The target is a putative pre-16S rRNA nuclease from a candidate division WWE3 bacterium. The site lies along two of its helices and the neighbouring loops, a surface that mixes nonpolar side chains with polar and charged ones. The binder is a 65-residue minibinder that faces it with two helices.

Target sequence: MPDKSRKDETLLGIDYGEANIGVALGRNGIATPVQIVSGKNSATAINELARISIENKVDKFILGLPLDHYGKETKQSLAVRAFAKLLKIRTKKPVEFQDENGTSIEALEQSIEMGIPMKKRNMKDHLSAALILRHYYSEKKVSS

Starting binder: QGDEDDEGSEDDEELRAYLKELYRLQIEELEEQLSQPDAPRWPEWMRDFLEEGRAEFRAELRALQ

The predicted pose of the binder on its target:
Amino acid sequence: MPDKSRKDETLLGIDYGEANIGVALGRNGIATPVQIVSGKNSATAINELARISIENKVDKFILGLPLDHYGKETKQSLAVRAFAKLLKIRTKKPVEFQDENGTSIEALEQSIEMGIPMKKRNMKDHLSAALILRHYYSEKKVSS
Amino acid sequence: QGDEDDEGSEDDEELRAYLKELYRLQIEELEEQLSQPDAPRWPEWMRDFLEEGRAEFRAELRALQ
């Protein structure tokens, strides 16, 4: 019987990109940006994420899925699905998708509202990963 | 109906070829790491972690062939 009421489940939020992969940790409804992993070699990236998942005792991955305005697959969303398959094989952990529509724009807007310098805004990928987890938690709260 | 079979057959072959390539790249990376001169000196859990990953991708590749 799945335990959907487990409140201490550890999540790893992933904002996949061909150059950079943003990583955030989620625990008890709190999303924390952690790091950026290079996306230039997917095999290296999968191995690094697998190691991070062991070190942080991750139970599940949440991957942002960048569909278009009409909910259709994009070149990027297909790449995310392939990456998710590799990650599931490598780690044997469940992978769920979170619709990423608007997450990168929201991350930029929040960095501006917080007064974060332009230089730090170039590190938006792990902030986007944290927003993916924040949206995931928001949808789970509605299912109380 | 045969339309479903024809449609699925062509897409399946393209997907299968794509997955074979991805799995081969994963295996190659793991083999490169295991072939490092220091690999025999690494902690046992580290070698086991890499070897398990290699075995899993090899099994997935065999299932596609």
């Amino acid at each position: 019987m799945p335990d959907k009421s487990r409140k201490d489940e550890t999540l790893l939020g992933i904002d996949y990109g061909e150059a950079n992969i943003g990583v955030a940790l989620g625990r008890n409804g709190i999303a924390t940006p952690v790091q950026i992993v290079s996306g230039k070699n997917s095999a290296t990236a999968i191995n690094e994420l697998a190691r991070i998942s062991i070190e942080n005792k991750v139970d599940k991955f949440i991957l942002g899925l960048p569909l278009d305005h009409y909910g259709k697959e994009t070149k990027q969303s297909l790449a995310v699905r392939a990456f998710a398959k590799l990650l599931k094989i490598r780690t044997k952990k469940p992978v769920e998708f979170q619709d990423e529509n608007g997450t990168s724009i929201e991350a930029l807007e929040q960095s501006i509202e917080m007064g974060i310098p332009m230089k730090k805004r170039n590190m938006k990928d792990h902030l986007s990963a944290a927003l993916i987890l924040r949206h995931y938690y928001s949808e789970k709260k509605v299912s109380s | 109906q045969g339309d479903e079979d024809d449609e699925g057959s062509e897409d399946d072959e393209e997907l299968r070829a794509y997955l074979k390539e991805l799995y081969r790249l994963q295996i190659e990376e793991l083999e490169e790491q295991l072939s490092q001169p220091d690999a025999p000196r690494w902690p046992e859990w580290m070698r086991d972690f890499l070897e398990e990953g290699r075995a899993e991708f090899r099994a997935e590749l065999r299932a596609l062939q």

All structures and outcomes here are computed, and none comes from an experiment. Each trial is compared with the parent, the best design up to that point. Changes are always made in the binder, and target residues are identified as such.

## Trial 1

Does predicted binding rise after Tyr18Met, Phe49Tyr and Leu50Tyr?

Prediction: No, it falls sharply. In the parent, Tyr18 rests on target Ala82, Phe49 lies against target Ala50, Ile54 and Arg90, and Leu50 only grazes the site. Two larger side chains side by side might crowd the second helix, but the variant has no reliable pose to check this against.

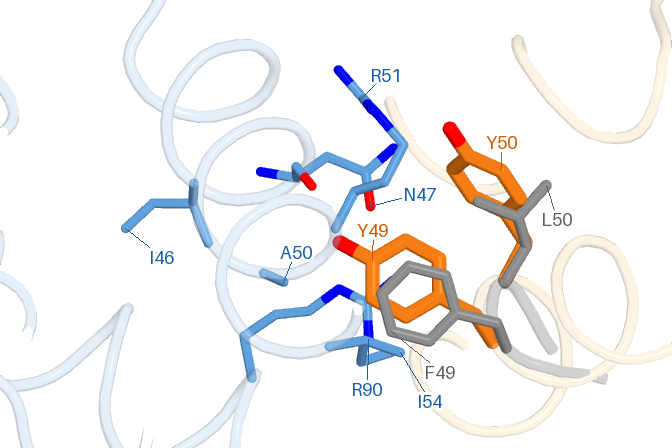
Phe49Tyr and Leu50Tyr overlaid on the parent's pose near target Asn47, Ala50 and Arg90, with old side chains gray, new ones orange and target residues blue. In every panel, a dashed line is a polar contact in that particular model; the description keeps to bonds found in a majority of the models.

## Trial 2

If we introduce Tyr18Met and Glu29Phe, does predicted binding go down?

Prediction: Yes, it drops steeply. The parent's Glu29 touches target Ala43 and hydrogen-bonds to target Thr44. Phenylalanine cannot make that bond, which may matter in this parent, though the variant's placement is too uncertain to tell.

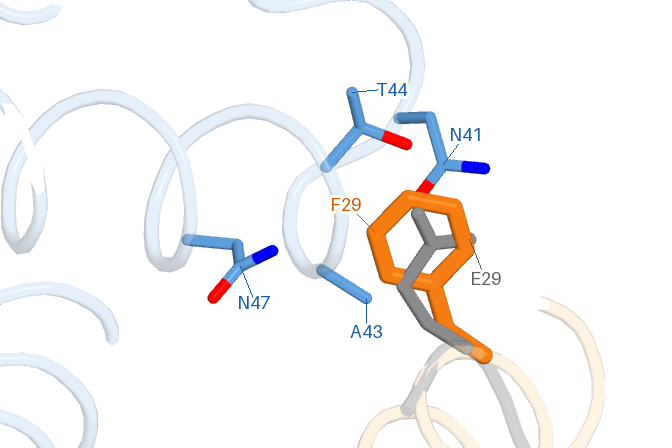
Glu29Phe overlaid on the parent's pose beside target Ala43, Thr44 and Asn47.

## Trial 3

Would Gln26Met and Glu29Phe strengthen the binder's modelled grip?

Prediction: No, they weaken it greatly. Gln26 sits against target Ala43, Ile46 and Leu86, one helical turn from Glu29. Both replacements remove polar groups from this end of the first helix, and no dependable pose emerges. The parent remains the starting design.

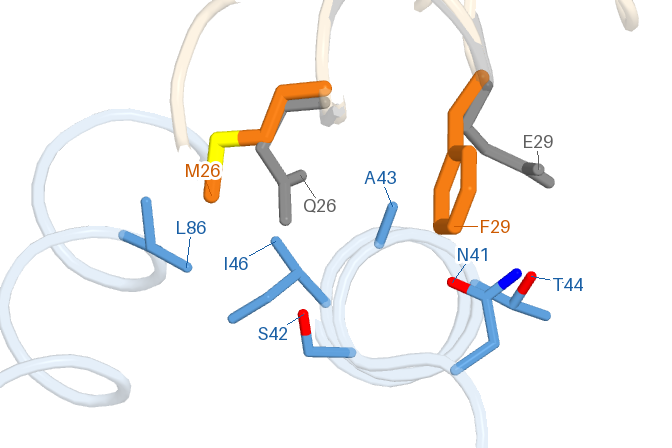
Gln26Met and Glu29Phe overlaid on the parent's pose near target Ala43, Thr44, Ile46 and Leu86.

## Trial 4

Is the variant with Asp6Gly, Leu30Asp and Glu56Asp predicted to improve on the parent?

Prediction: Yes, it is a large improvement. Leu30 only brushed target Asn47 and Arg90, whereas Asp30 hydrogen-bonds to the first and forms a salt bridge with the second. The shorter Asp56 keeps the salt bridge to target Lys92, and position 6 has no lasting contact before or after. Gln26 leaves target Leu86 and gains hydrogen bonds to target Asn47 and the backbone of target Ala43.

Giving an arginine an acidic partner is the most plausible source of the gain, although no change is tested alone. All three are carried forward.

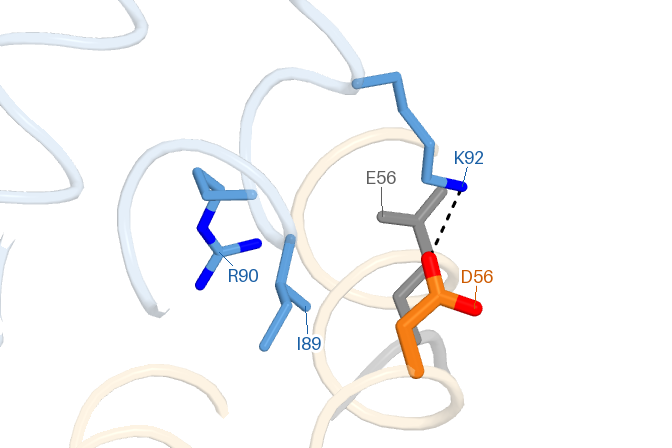
Glu56Asp with target Ile89, Arg90 and Lys92.

## Trial 5

Are Leu25Ile and Phe49Tyr bad news for predicted binding?

Prediction: No, they are good news. Tyr49 stays against target Ala50 and Arg90, gives up target Ile54 and adds a hydrogen bond to that arginine's backbone, as its new hydroxyl allows. Ile25 makes only glancing contact with target Asn41, Ser42 and Ala43. Further along, Asp11 and Glu14 settle against target Leu78.

Both changes join the parent. Phe49Tyr also appeared in trial 1, so its companions or the surrounding sequence evidently matter.

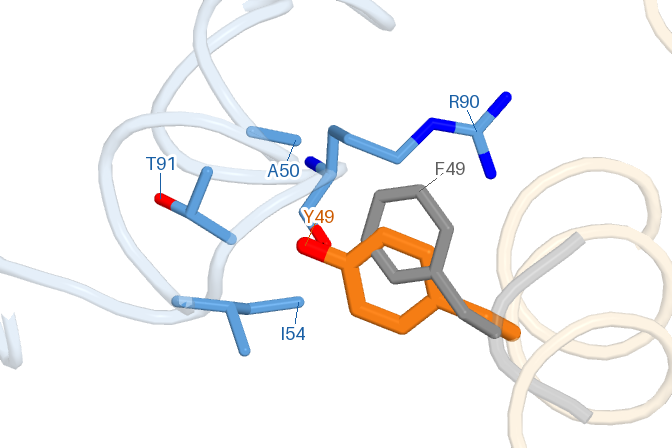
Phe49Tyr with target Ala50, Ile54 and Arg90.

## Trial 6

With Asp11Ser and Leu19Arg, would the modelled binder lose grip?

Prediction: Yes, its grip loosens greatly. Ser11 loses the contacts Asp11 had with target Glu73 and Leu78. Leu19 lay against target Ala82 and Lys85, but Arg19 hardly reaches the alanine, and nearby Glu14 and Leu15 lose contacts too. Putting a positive charge beside a lysine, in place of a nonpolar contact, probably unsettles this stretch.

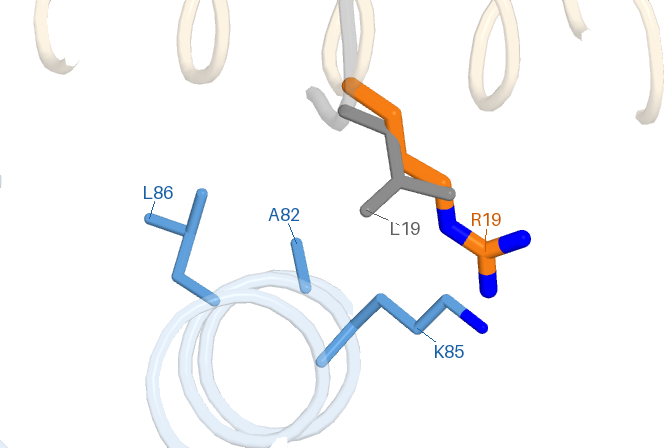
Leu19Arg with target Ala82, Lys85 and Leu86.

## Trial 7

Does predicted binding rise after Tyr18Met and Glu29Phe in the current parent?

Prediction: Yes, it rises. Tyr18 now touches target Leu78 and Ala79, and the flexible Met18 covers both while also reaching target Ala82. Phe29 lies against target Ala43 and Asn47. Gln26 shifts its hydrogen bonding to target Arg90 and the backbone of target Ser42, while Tyr49 bonds to target Asn47.

This same pair fared very badly in trial 2. One possible reason for the difference is that Glu29 no longer has a bond to target Thr44 to lose, and Asp30 now anchors that end. Both changes are kept.

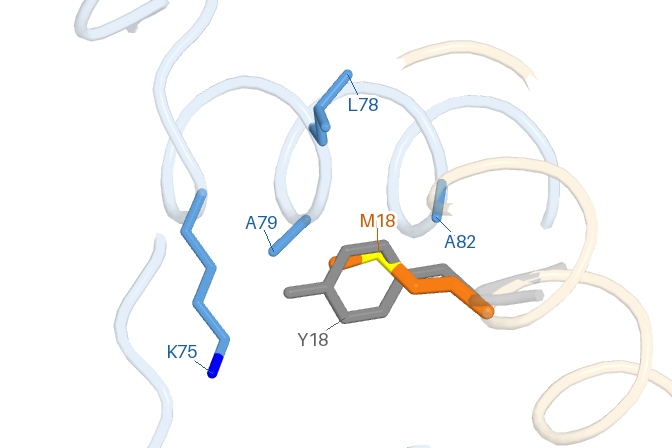
Tyr18Met with target Leu78, Ala79 and Ala82.

## Trial 8

If we introduce Glu14Tyr, Glu52Arg and Asp56Gln, does predicted binding go down?

Prediction: Yes, it drops. Tyr14 keeps contact with target Leu78 and adds target Lys75. However, Glu52 and Asp56 both formed salt bridges with target Lys92, whereas Arg52 has no stable contact and Gln56 rests on target Ile89. Leaving the lysine without an acidic partner likely outweighs the added packing.

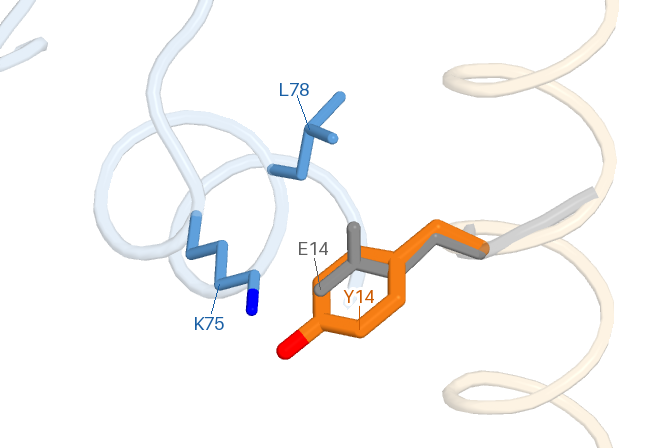
Glu14Tyr with target Lys75 and Leu78.

## Trial 9

Would Gln26Asn, Phe29Asp and Phe57Tyr strengthen the modelled grip?

Prediction: No, they weaken it severely. Asparagine may be too short for the hydrogen bonds of Gln26, and Asp29 removes the ring lying on target Ala43. Tyr57 adds a hydroxyl where Phe57 meets target Leu86, Ile89 and Arg90. With no trustworthy pose, these possible costs cannot be separated.

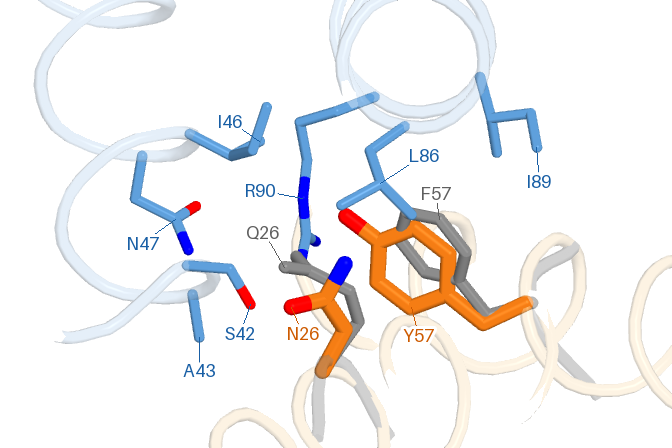
Gln26Asn and Phe57Tyr overlaid on the parent's pose near target Ser42, Leu86, Ile89 and Arg90.

## Trial 10

Is the variant with Leu22Thr, Asp30Pro and Phe57Trp predicted to improve on the parent?

Prediction: No, it is a long step backward. Thr22 offers target Leu86 less nonpolar surface than leucine, and Trp57 needs more room beside the same residue. Pro30 cannot keep the salt bridge to target Arg90 and may distort the helix. Any of these could explain why no convincing pose is found.

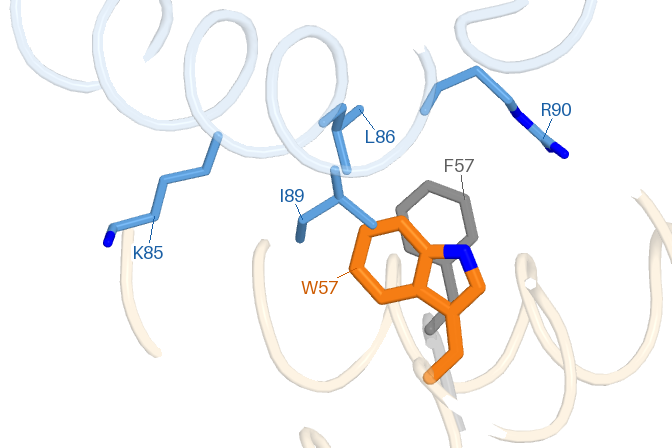
Phe57Trp overlaid on the parent's pose near target Leu86, Ile89 and Arg90.

## Trial 11

Are Leu22Ile, Ile25Leu and Asp56Glu bad news for predicted binding?

Prediction: Yes, very bad news. Ile22 still touches target Leu86 and adds target Ala82, Glu56 still pairs with target Lys92, and Leu25 loses only light contacts. Elsewhere, Met18 leaves target Ala82, and Gln26 loses target Ile46 and its bond to the backbone of target Ser42. Altered branching may shift the first helix, but the contacts do not fully explain so large a loss.

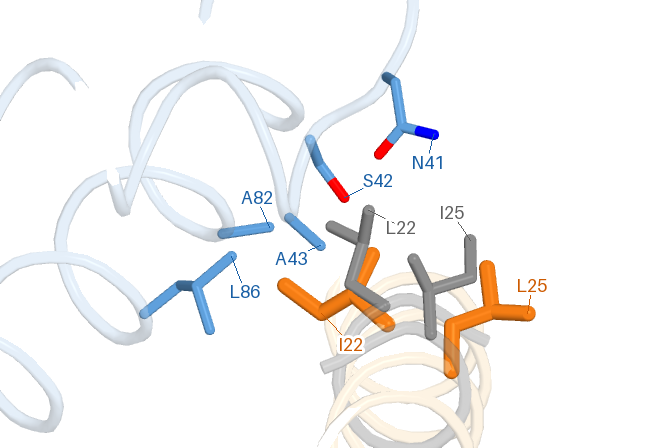
Leu22Ile and Ile25Leu with target Ser42, Ala43, Ala82 and Leu86.

## Trial 12

With Asp11Gly, Tyr49Leu and Glu52Lys, would the modelled binder lose grip?

Prediction: No, its grip stays about the same. Gly11 and Lys52 lose their predecessors' contacts. Leu49 gives up the hydrogen bond to target Asn47 but still covers target Ala50 and Arg90, and its backbone bonds to that arginine. Trp45 gains contact with target Arg51 and Ile54, perhaps compensating.

The parent is retained. Asp11 appears dispensable here, which points toward Leu19Arg as the costlier change in trial 6.

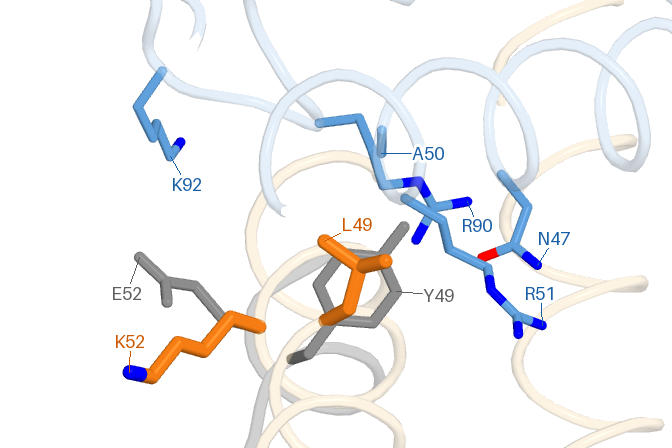
Tyr49Leu and Glu52Lys with target Asn47, Ala50, Arg90 and Lys92.

## Trial 13

Does predicted binding rise after Leu22Trp and Tyr49Glu?

Prediction: No, it falls a long way. Tryptophan may be too bulky for the place Leu22 fills against target Leu86, and glutamate puts a charge where a ring covered target Ala50. The variant cannot be placed reliably, so both explanations are tentative.

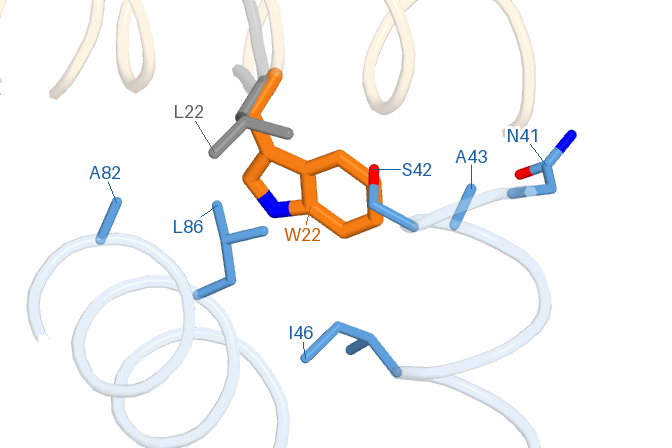
Leu22Trp overlaid on the parent's pose near target Ile46, Ala82 and Leu86.

## Trial 14

If we introduce Tyr49Glu, Asp56Trp and Glu60Val, does predicted binding go down?

Prediction: Yes, it drops heavily. These changes remove the ring at position 49, the charge that pairs Asp56 with target Lys92, and the long side chain resting on target Ile89. The pose is again uncertain. Glu49 fares badly in both combinations, hinting that nonpolar surface matters more there than a charge near target Arg90.

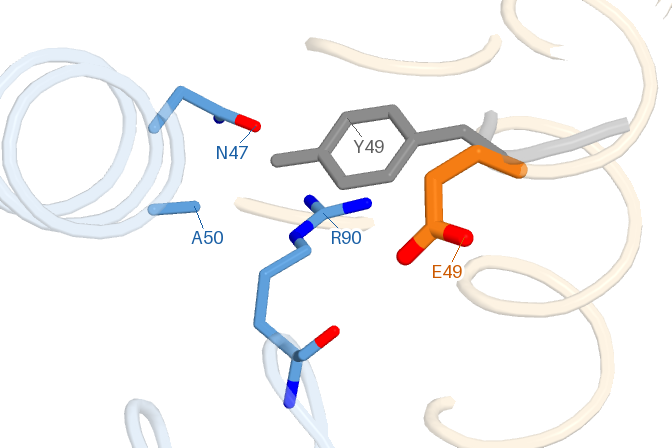
Tyr49Glu overlaid on the parent's pose near target Asn47, Ala50 and Arg90.

## Trial 15

Would Met18Val and Leu22Ile strengthen the modelled grip?

Prediction: No, they weaken it drastically. Valine is probably too short to span target Leu78, Ala79 and Ala82 as Met18 does. Both new residues also branch close to the backbone, which suits helices less well and could alter the fit against target Leu86. No reliable pose is available to confirm this.

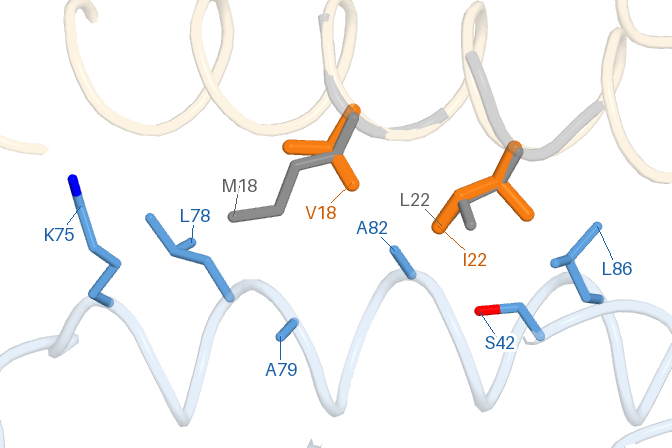
Met18Val and Leu22Ile with target Leu78, Ala79, Ala82 and Leu86.

## Trial 16

Is the variant with Glu14Met and Glu52Met predicted to improve on the parent?

Prediction: No, the two are roughly equal. Met14 rests on target Leu78 as Glu14 did, suggesting that this contact needs no charge. Met52 only skims target Lys92, but Asp56 remains paired with it. As in trial 12, one acidic partner seems sufficient. Neither change is kept.

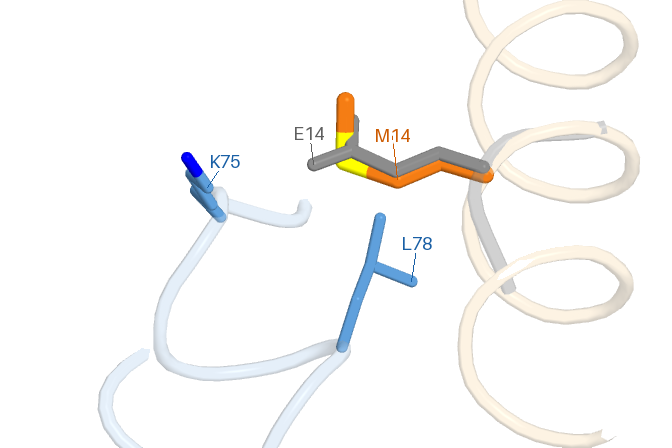
Glu14Met with target Lys75 and Leu78.

## Trial 17

Are Leu15Tyr, Leu22Phe and Tyr49Ile bad news for predicted binding?

Prediction: Yes, very much so. The parent's Leu15 fits against target Arg81 and Ala82, and Leu22 against target Leu86. Rings at both positions may push the helices apart, while Ile49 cannot hydrogen-bond to target Asn47 as tyrosine does. Leu49 was tolerated without that bond, so crowding seems likelier, though the pose is unresolved.

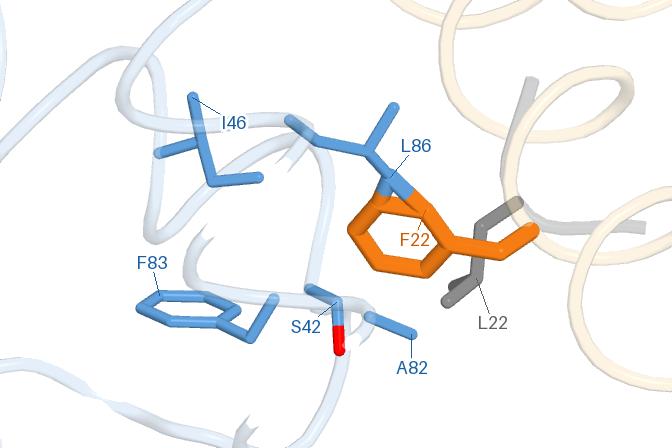
Leu22Phe with target Ile46, Ala82, Phe83 and Leu86.

## Trial 18

With Glu14Leu, Phe29Leu and Glu52Lys, would the modelled binder lose grip?

Prediction: Yes, its grip loosens. Leu14 keeps contact with target Leu78, and Lys52 gives up the salt bridge, a loss tolerated before. Leu29 touches target Ala43 but no longer target Asn47. Gln26 now bonds to that asparagine in place of target Arg90 and the backbone of target Ser42. The broader phenylalanine may therefore help hold this region in position.

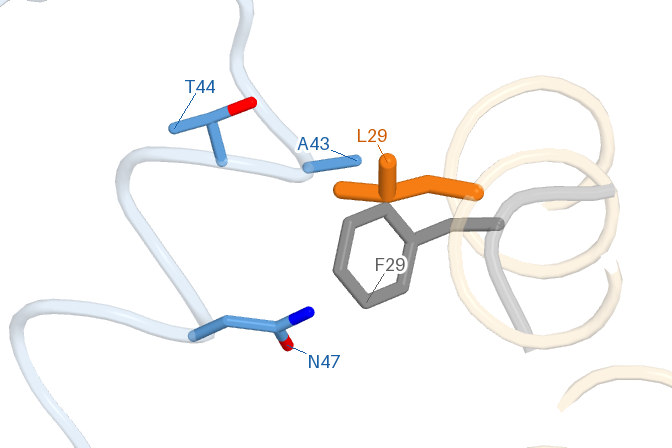
Phe29Leu with target Ala43, Thr44 and Asn47.

## Trial 19

Does predicted binding rise after Leu19Arg, Asp30Gln and Glu52Lys?

Prediction: No, it falls sharply. Arg19 again brings a positive charge toward target Lys85, and Gln30 and Lys52 cannot form the salt bridges to target Arg90 and Lys92. Making the binder more positive against this basic surface is a plausible cause, although no credible pose emerges.

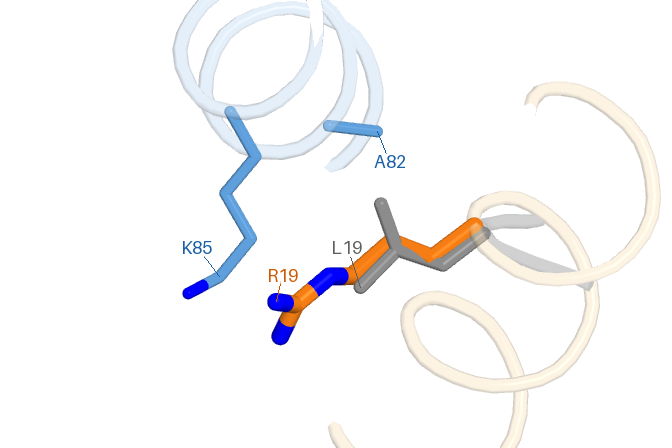
Leu19Arg overlaid on the parent's pose near target Ala82 and Lys85.

## The resulting design

The best design is the one from trial 7, carrying Asp6Gly, Tyr18Met, Leu25Ile, Glu29Phe, Leu30Asp, Phe49Tyr and Glu56Asp. It is predicted to bind far better than the starting design, with a confidently modelled interface.

Final binder: QGDEDGEGSEDDEELRAMLKELYRIQIEFDEEQLSQPDAPRWPEWMRDYLEEGRADFRAELRALQ

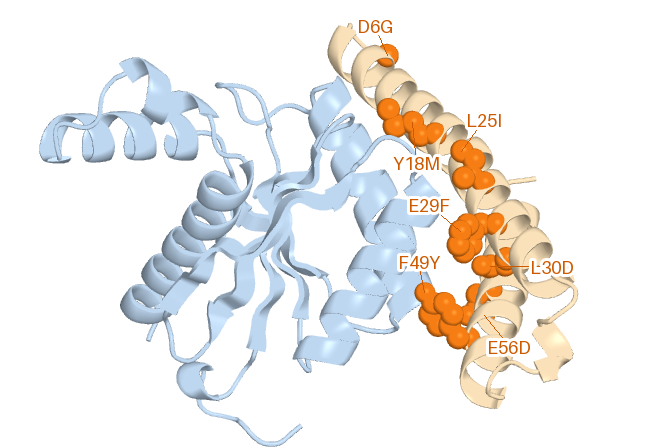
The whole final complex, with the target pale blue, the binder pale orange and side chains that differ from the start shown as orange spheres.

## What this target wants

The predictions favor a closely fitted nonpolar face along the target helix from Leu78 to Ile89, supplied by the binder's Leu15, Met18, Leu19, Leu22, Tyr23 and Phe57. Every combination that replaces Leu22 fares much worse, whether the substitute is smaller, larger or differently branched.

Around target Ala43, Asn47 and Ala50, they favor Gln26 for hydrogen bonding, a ring at position 29 once the earlier changes are in place, and tyrosine or possibly leucine at position 49. Acidic residues suit the basic side of the site, with Asp30 facing target Arg90 and Asp56 facing target Lys92. Binder positions 11, 14 and 52 appear more forgiving.

The predictions discourage arginine at position 19, glutamate at 49, added bulk in the nonpolar face, and leaving target Arg90 or Lys92 without an acidic partner. Because every trial combines changes, these preferences are inferences, and each may depend on the rest of the binder.